Designing a minibinder against IscA

This site on IscA, an Fe-S cluster assembly iron-binding protein from Bacillota, poses a mixed chemical problem. Hydrophobic side chains lie among charged residues and backbone groups, and a binder must cover the former without stranding the latter away from water. All structures and outcomes here come from computation, and none has been measured.

Target sequence: MIVITEKAINFLNKKGRREVIIEYPEYRASCECAFVQVPEIFAKKPKTEENYCKTVVDGVEVFLSKQVALPAENDVTIDLDSFLGIKSLTVSGFKSED

Starting binder, 75 residues: QLNFPPESNNISAEDLMALYNAFGGNRDLFRRFVNAVDRMVHLLMRQPPSKLSRRQMREIRKMRRFARRAKRALQ

Predicted starting complex, target first:
């Protein structure tokens, strides 16, 4: 199941965004180590919807890439975290990171 | 000045600009800082994933996101 925290909802509202994409970033294959790549979240519309499964969570359209598998036994969480006081959207709950 | 292309939409432009202004709006100083973070991320990513805790991995990913977004803003 996909859940969105109140902090993430507020961030999206401030940006005037109601759509998010969860997908592997395009630079995934260029990793120089055995560091496992994880899906990332972007607050934008997809150019086309054919490669995504759409769902609506708390009024937000979530476009999940067909290449991304949802975990069977835990929630995927869309949240807001901070680095050096800079807020950014994050997604967690995928098996290899959490 | 910082550039915010549409693909950097998962980060607060206001917060990034505030950090830039904390560097006195000094583009060269800010770029040096961003490059230092990027180098640190690169070194950490050379470690085997099995040697890093889940929290450490999350923090490294935060630094990587910051460095990428800040570099794009500096273009």
């Amino acid at each position: 199941m996909i859940v969105i925290t109140e902090k993430a909802i507020n961030f999206l509202n401030k940006k005037g965004r109601r759509e998010v994409i969860i997908e592997y970033p395009e630079y995934r294959a260029s990793c120089e180590c055995a560091f496992v790549q994880v899906p990332e979240i972007f607050a934008k519309k997809p150019k086309t919807e054919e490669n995504y499964c759409k769902t609506v969570v708390d009024g937000v359209e979530v476009f999940l890439s067909k290449q991304v598998a949802l975990p069977a036994e835990n929630d995927v969480t869309i949240d807001l975290d901070s680095f050096l006081g800079i807020k950014s959207l994050t997604v967690s709950g995928f098996k290899s990171e959490d | 000045q910082l550039n915010f292309p549409p693909e950097s939409n998962n980060i607060s432009a206001e917060d990034l600009m505030a950090l830039y202004n904390a560097f006195g709006g000094n583009r060269d100083l800010f770029r040096r800082f961003v490059n230092a973070v990027d180098r640190m991320v690169h070194l950490l990513m050379r470690q085997p994933p099995s040697k890093l805790s889940r929290r450490q991995m999350r923090e490294i990913r935060k630094m990587r996101r910051f460095a990428r977004r800040a570099k794009r803003a500096l273009q």

Initially, the binder's N-terminal loop makes backbone hydrogen bonds with target Lys87 and Leu89. Its three helices cover two hydrophobic patches, around target Phe35 and around target Phe83, Leu84 and Ile86. Each step mutates the current lead, the best design so far, and is compared with it.

With p.Ser8Asp + p.Ser12Asp, computed binding goes up, and this variant becomes the current lead. Loop position 8 has no steady contact either way, while Asp12 keeps serine's backbone bond and packing with target Lys87. Negative charge may suit this lysine-rich area, though binder Arg64 also gains a salt bridge to target Glu40.

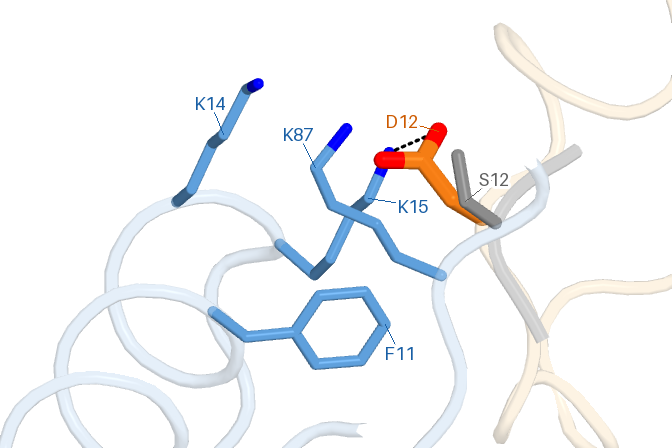
Position 12 in p.Ser12Asp, old side chain gray and new orange, with target Phe11, Lys14, Lys15 and Lys87 in blue. Dashes in these pictures mark polar contacts in a single prediction; some don't hold up in repeat predictions, and the text doesn't count them.

Next, p.Asn10Ser + p.Leu44Tyr is predicted to strengthen binding and is carried forward. Ser10 sheds asparagine's contacts with target Ile41, Phe42 and Ala43 but retains the backbone bond to target Leu89. Binder Asn9 gains bonds to target Arg17 and Ala43, so a smaller neighbour may let the loop resettle. Tyr44, in helix 2, only grazes target Ala34.

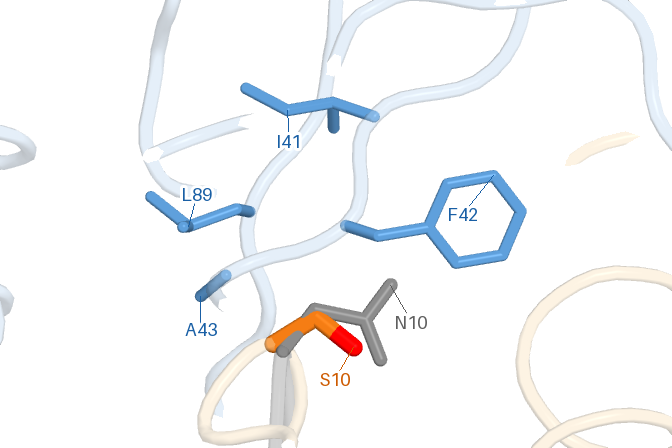
p.Asn10Ser beside target Ile41, Phe42, Ala43 and Leu89.

For p.Glu7Met + p.Asp15Ala, computed binding goes down sharply. In helix 1, Ala15 still touches target Ile86 but cannot make aspartate's salt bridge and hydrogen bond to target Lys87. Loop position 7 loses its backbone bond to target Arg17. Removing two acids from this basic neighbourhood probably contributes.

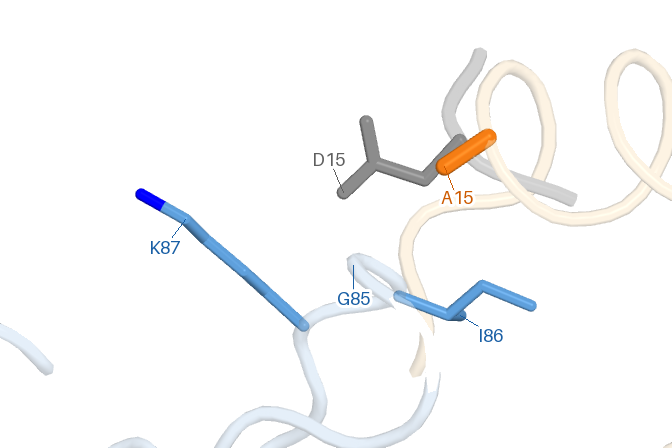
p.Asp15Ala beside target Gly85, Ile86 and Lys87.

The pair p.Asp8Glu + p.Arg68Lys comes out behind in the prediction. In the current lead, Asp8 contacts target Ala43 and Lys44, and Arg68 in helix 3 forms a salt bridge with target Glu40. Neither replacement keeps these contacts, which suggests that geometry matters even when charge is preserved.

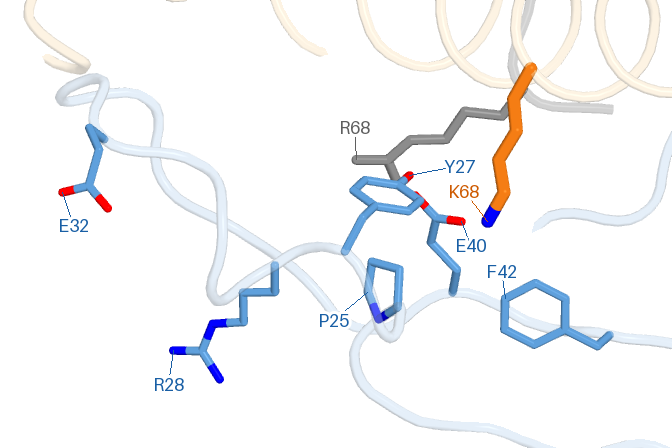
p.Arg68Lys with target Tyr27, Glu40 and Phe42.

With p.Asp15Glu + p.Met57Glu, the modelled interface deteriorates. Glu15 retains aspartate's contacts, and Glu57 in helix 3 stays against target Phe35 while adding a salt bridge to target Lys95. The cost may lie in placing charge beside an aromatic ring, or in binder Asp12 losing its salt bridge to target Lys87.

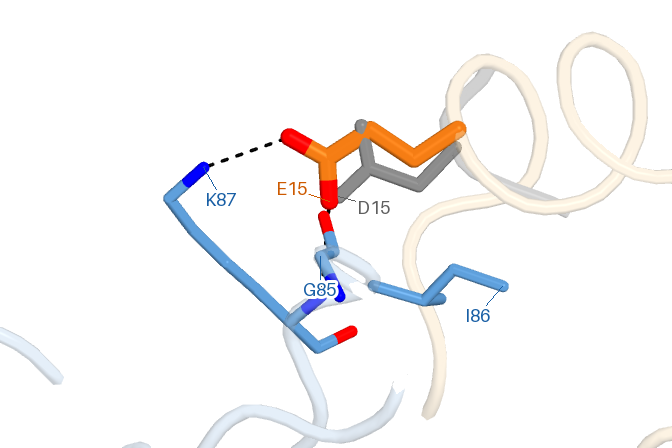
p.Asp15Glu near target Gly85, Ile86 and Lys87.

The step p.Tyr44Phe + p.Ile60Met leaves computed binding about level and is not kept. Either ring at 44 only brushes target Ala34, and Met60 in helix 3 meets target Phe35 more lightly than isoleucine does.

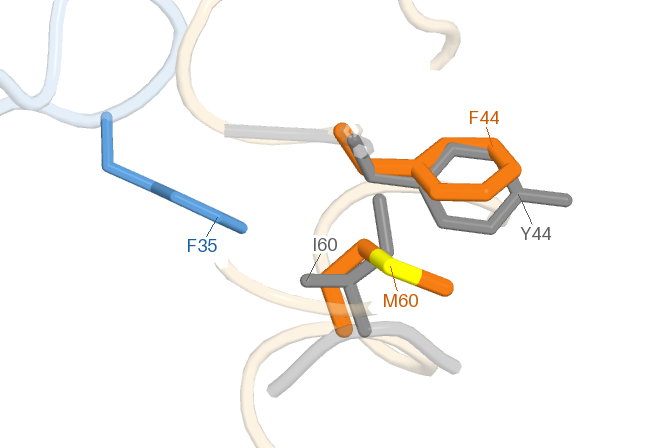
p.Ile60Met and p.Tyr44Phe with target Phe35.

Predicted binding also holds steady with p.Asp8Ser + p.Arg69Tyr, so the current lead stays. Ser8 lets go of target Ala43 and Lys44. In helix 3, Tyr69 trades hydrogen bonds to target Ile41, Ser88 and Leu89 for a faint contact with target Phe42. New loop contacts, including a salt bridge from Asp12 to target Lys14, may compensate.

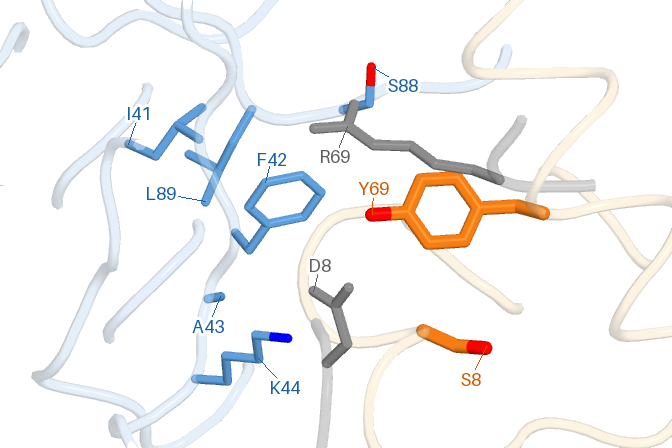
p.Arg69Tyr and p.Asp8Ser among target Ile41, Phe42, Ala43, Lys44, Ser88 and Leu89.

The predicted effect of p.Phe66Trp + p.Arg68Tyr is negative. Trp66 in helix 3 covers target Phe83, Leu84 and Ile86, as phenylalanine does. Tyr68 exchanges the salt bridge to target Glu40 for packing against target Tyr27 and Phe42, and binder Arg65 switches from target Asp81 to Glu40. Added aromatic bulk apparently does not repay this rearrangement.

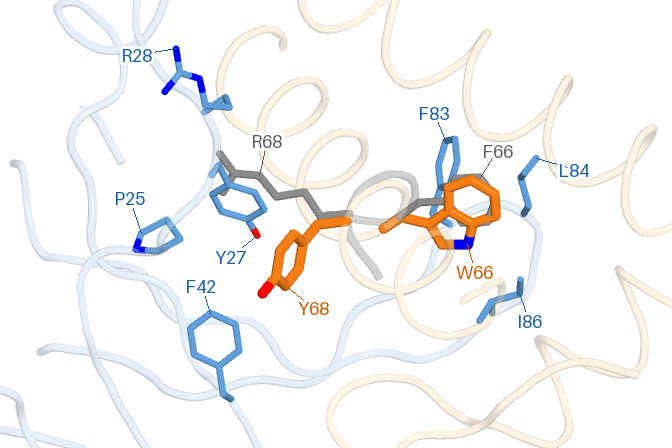
p.Phe66Trp and p.Arg68Tyr with target Tyr27, Phe42, Phe83, Leu84 and Ile86.

With p.Asn9Gln + p.Ala22Gly, the modelled interface improves, giving a new current lead. Gln9 preserves the bonds to target Arg17 and Ala43, while position 22 in helix 1 has no steady contact. The benefit may be indirect, since binder Asp8 now rests against target Phe42, Ser10 against target Leu89, and Arg61 bonds to the backbone of target Val36.

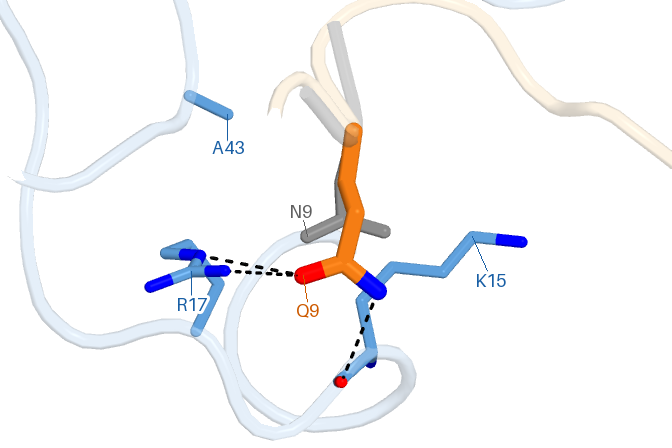
p.Asn9Gln beside target Lys15, Arg17 and Ala43.

The mutations p.Gln9Glu + p.Ile11Glu are predicted to weaken binding. Glu11 leaves isoleucine's place against target Ile86 and Ser88 and finds new hydrogen bonds. Binder positions 9 and 10 lose their backbone pairing with target Ala43 and Leu89, suggesting that the loop is pulled out of register.

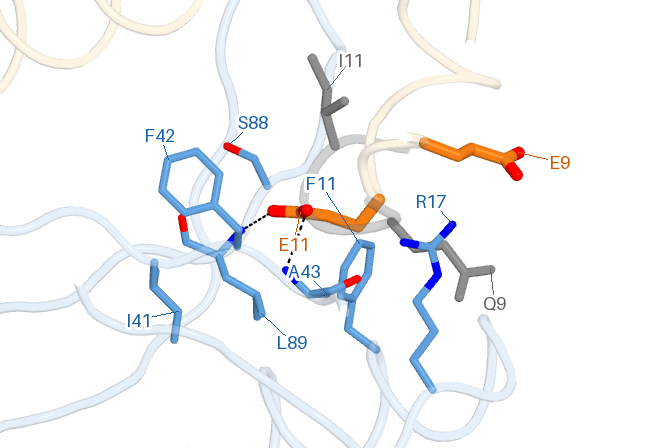
p.Ile11Glu and p.Gln9Glu with target Phe11, Arg17, Ala43, Ser88 and Leu89.

Next, p.Asp8Ala + p.Ser10Asp comes out far behind in the prediction. Ala8 loses contact with target Phe42 and Ala43. Asp10 keeps the backbone bond to target Leu89, but neighbouring Gln9 loses its bonds to target Arg17 and Ala43. A carboxylate may fit poorly so close to the target backbone, though either mutation could be responsible.

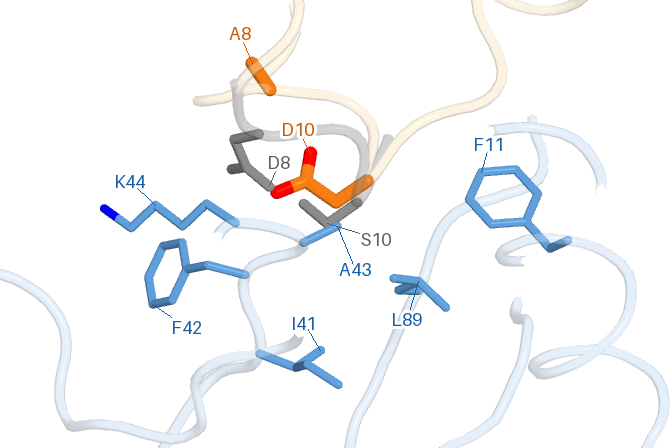
p.Ser10Asp and p.Asp8Ala near target Phe42, Ala43, Lys44 and Leu89.

For p.Gln47Ile + p.Arg54Thr, the predicted effect is neutral, and neither is retained. Loop position 47 still only skims target Ala34. Thr54 in helix 3 settles against target Glu97 and Asp98 without evident benefit.

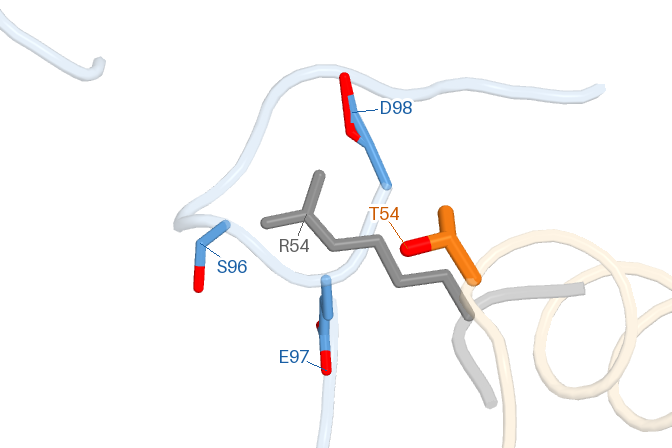
p.Arg54Thr beside target Ser96, Glu97 and Asp98.

With p.Asp12Thr + p.Phe66Leu, computed binding goes down steeply. The variant cannot be placed reliably on the target, so its contacts are unknown. In the current lead, Asp12 forms salt bridges with target Lys15 and Lys87, and Phe66 covers the target's Phe83 patch, so two anchors may be weakened at once.

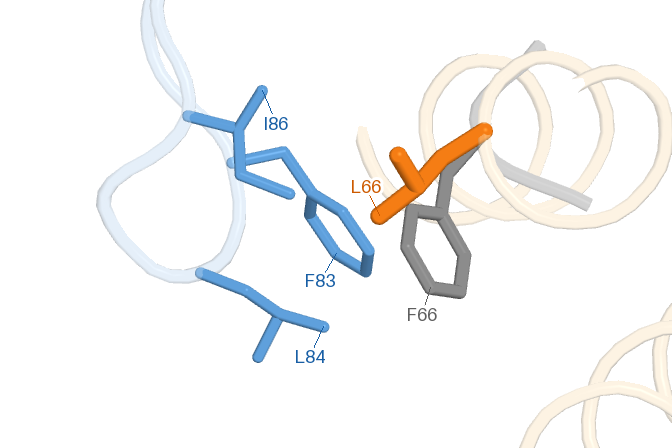
p.Phe66Leu, laid onto the earlier design's pose, with target Phe83, Leu84 and Ile86.

The pair p.Gln9Tyr + p.Ile11Phe roughly ties in the prediction and is set aside. Tyr9 replaces the hydrogen bond to target Arg17 with packing and keeps the backbone bond to target Ala43. Binder Phe11, like isoleucine, lies against target Ile86 and Ser88. Larger residues seem tolerable here when the backbone pairing survives.

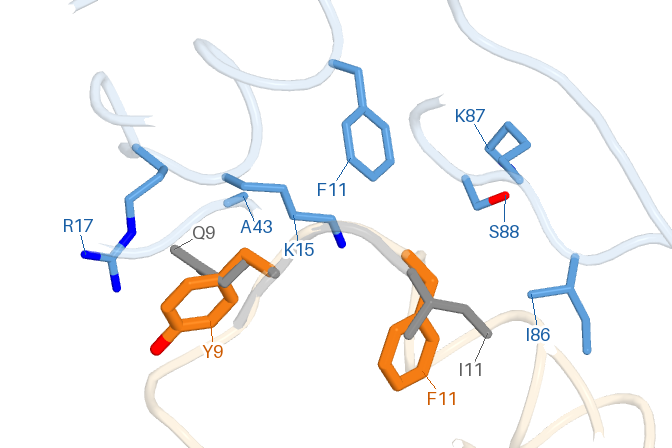
p.Gln9Tyr and p.Ile11Phe with target Arg17, Ala43, Ile86 and Ser88.

Under p.Ser10Gly + p.Arg58Gln, the modelled interface deteriorates. Gly10 loses serine's packing and its backbone bond to target Leu89, and adjacent loop residues lose contacts too, perhaps because glycine adds flexibility. Position 58 in helix 3 gives up only a marginal contact with target Asp98.

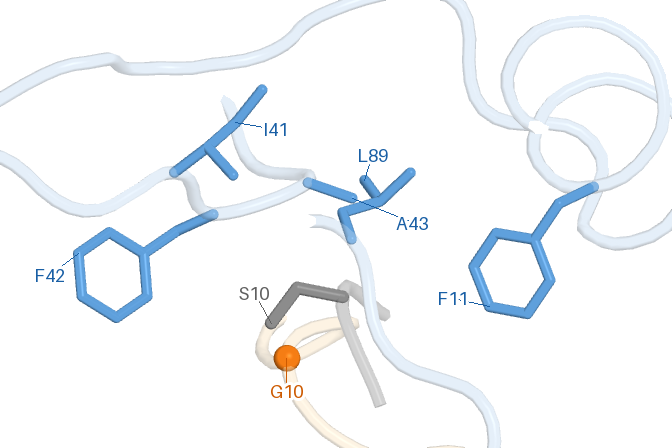
p.Ser10Gly among target Phe11, Phe42, Ala43 and Leu89.

The step p.Leu52Phe + p.Arg69Tyr comes out ahead in the prediction and becomes the current lead. The mutated residues' contacts do not explain this: loop residue Phe52 loses a faint contact with target Phe35, and Tyr69 touches target Phe42 less than arginine does. Elsewhere, binder Pro49 gains target Phe35 and Ser10 bonds to target Ala43, while Asp8 and Gln9 lose contacts.

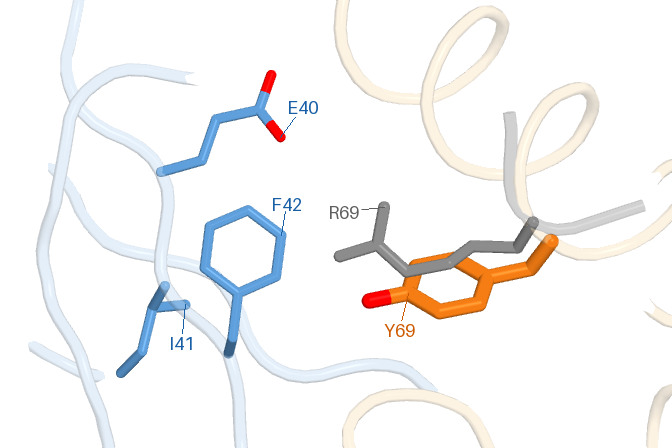
p.Arg69Tyr beside target Glu40, Ile41 and Phe42.

The predicted effect of p.Asp12Tyr + p.Arg64Lys is negative. Tyr12 rests against target Ser88, without aspartate's salt bridges or its backbone bond to target Lys87. Lys64 in helix 3 keeps the salt bridge to target Glu40 but loses arginine's packing with target Tyr27 and Val36. Either loss could account for the result.

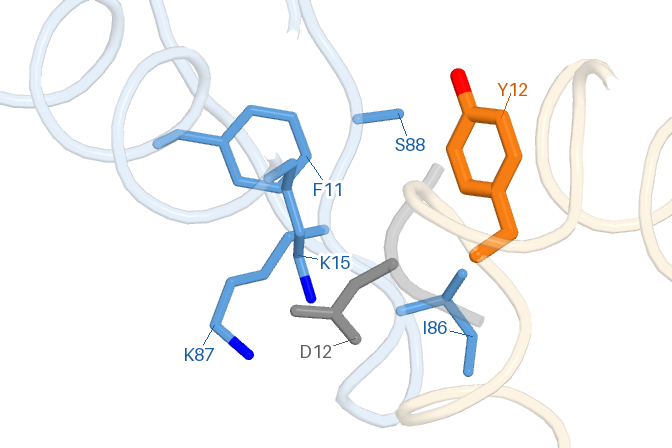
p.Asp12Tyr with target Phe11, Lys15, Lys87 and Ser88.

The overall best design carries p.Ser8Asp + p.Asn9Gln + p.Asn10Ser + p.Ser12Asp + p.Ala22Gly + p.Leu44Tyr + p.Leu52Phe + p.Arg69Tyr. It comes out far ahead of the start in the prediction, with a confidently modelled interface.

Final sequence: QLNFPPEDQSIDAEDLMALYNGFGGNRDLFRRFVNAVDRMVHLYMRQPPSKFSRRQMREIRKMRRFARYAKRALQ

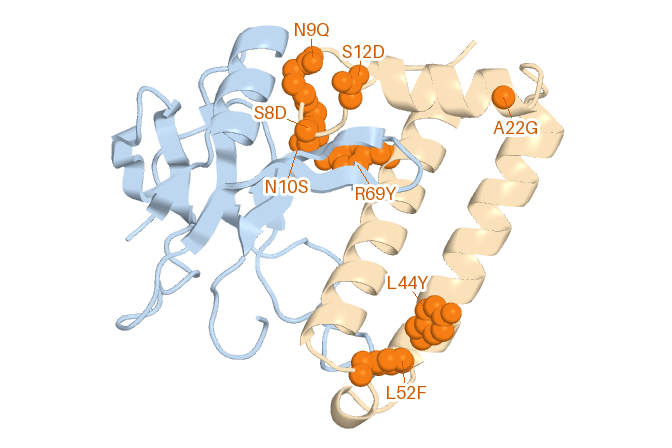
The whole final complex, with the target pale blue, the binder pale orange and side chains that differ from the start as orange spheres.

Because mutations come in pairs, preferences at single positions remain inferences. The predictions favor a binder loop whose positions 9, 10 and 12 pair with the backbone of target Ala43, Leu89 and Lys87. They favor serine at 10, a hydrophobic residue at 11, and aspartates at 12 and 15 facing the target's Lys15 and Lys87 region.

On the helices, the favored design keeps hydrophobic Leu19, Phe33, Met63 and Phe66 over the target's Phe83 patch, and Met45, Met57 and Ile60 against target Phe35. Arginines at 64 and 68 engage both target Glu40 and Tyr27. The predictions argue against removing the aspartates at 12 and 15, placing acids at 10, 11 or 57, putting glycine at 10, and assuming that side chains of equal charge are interchangeable.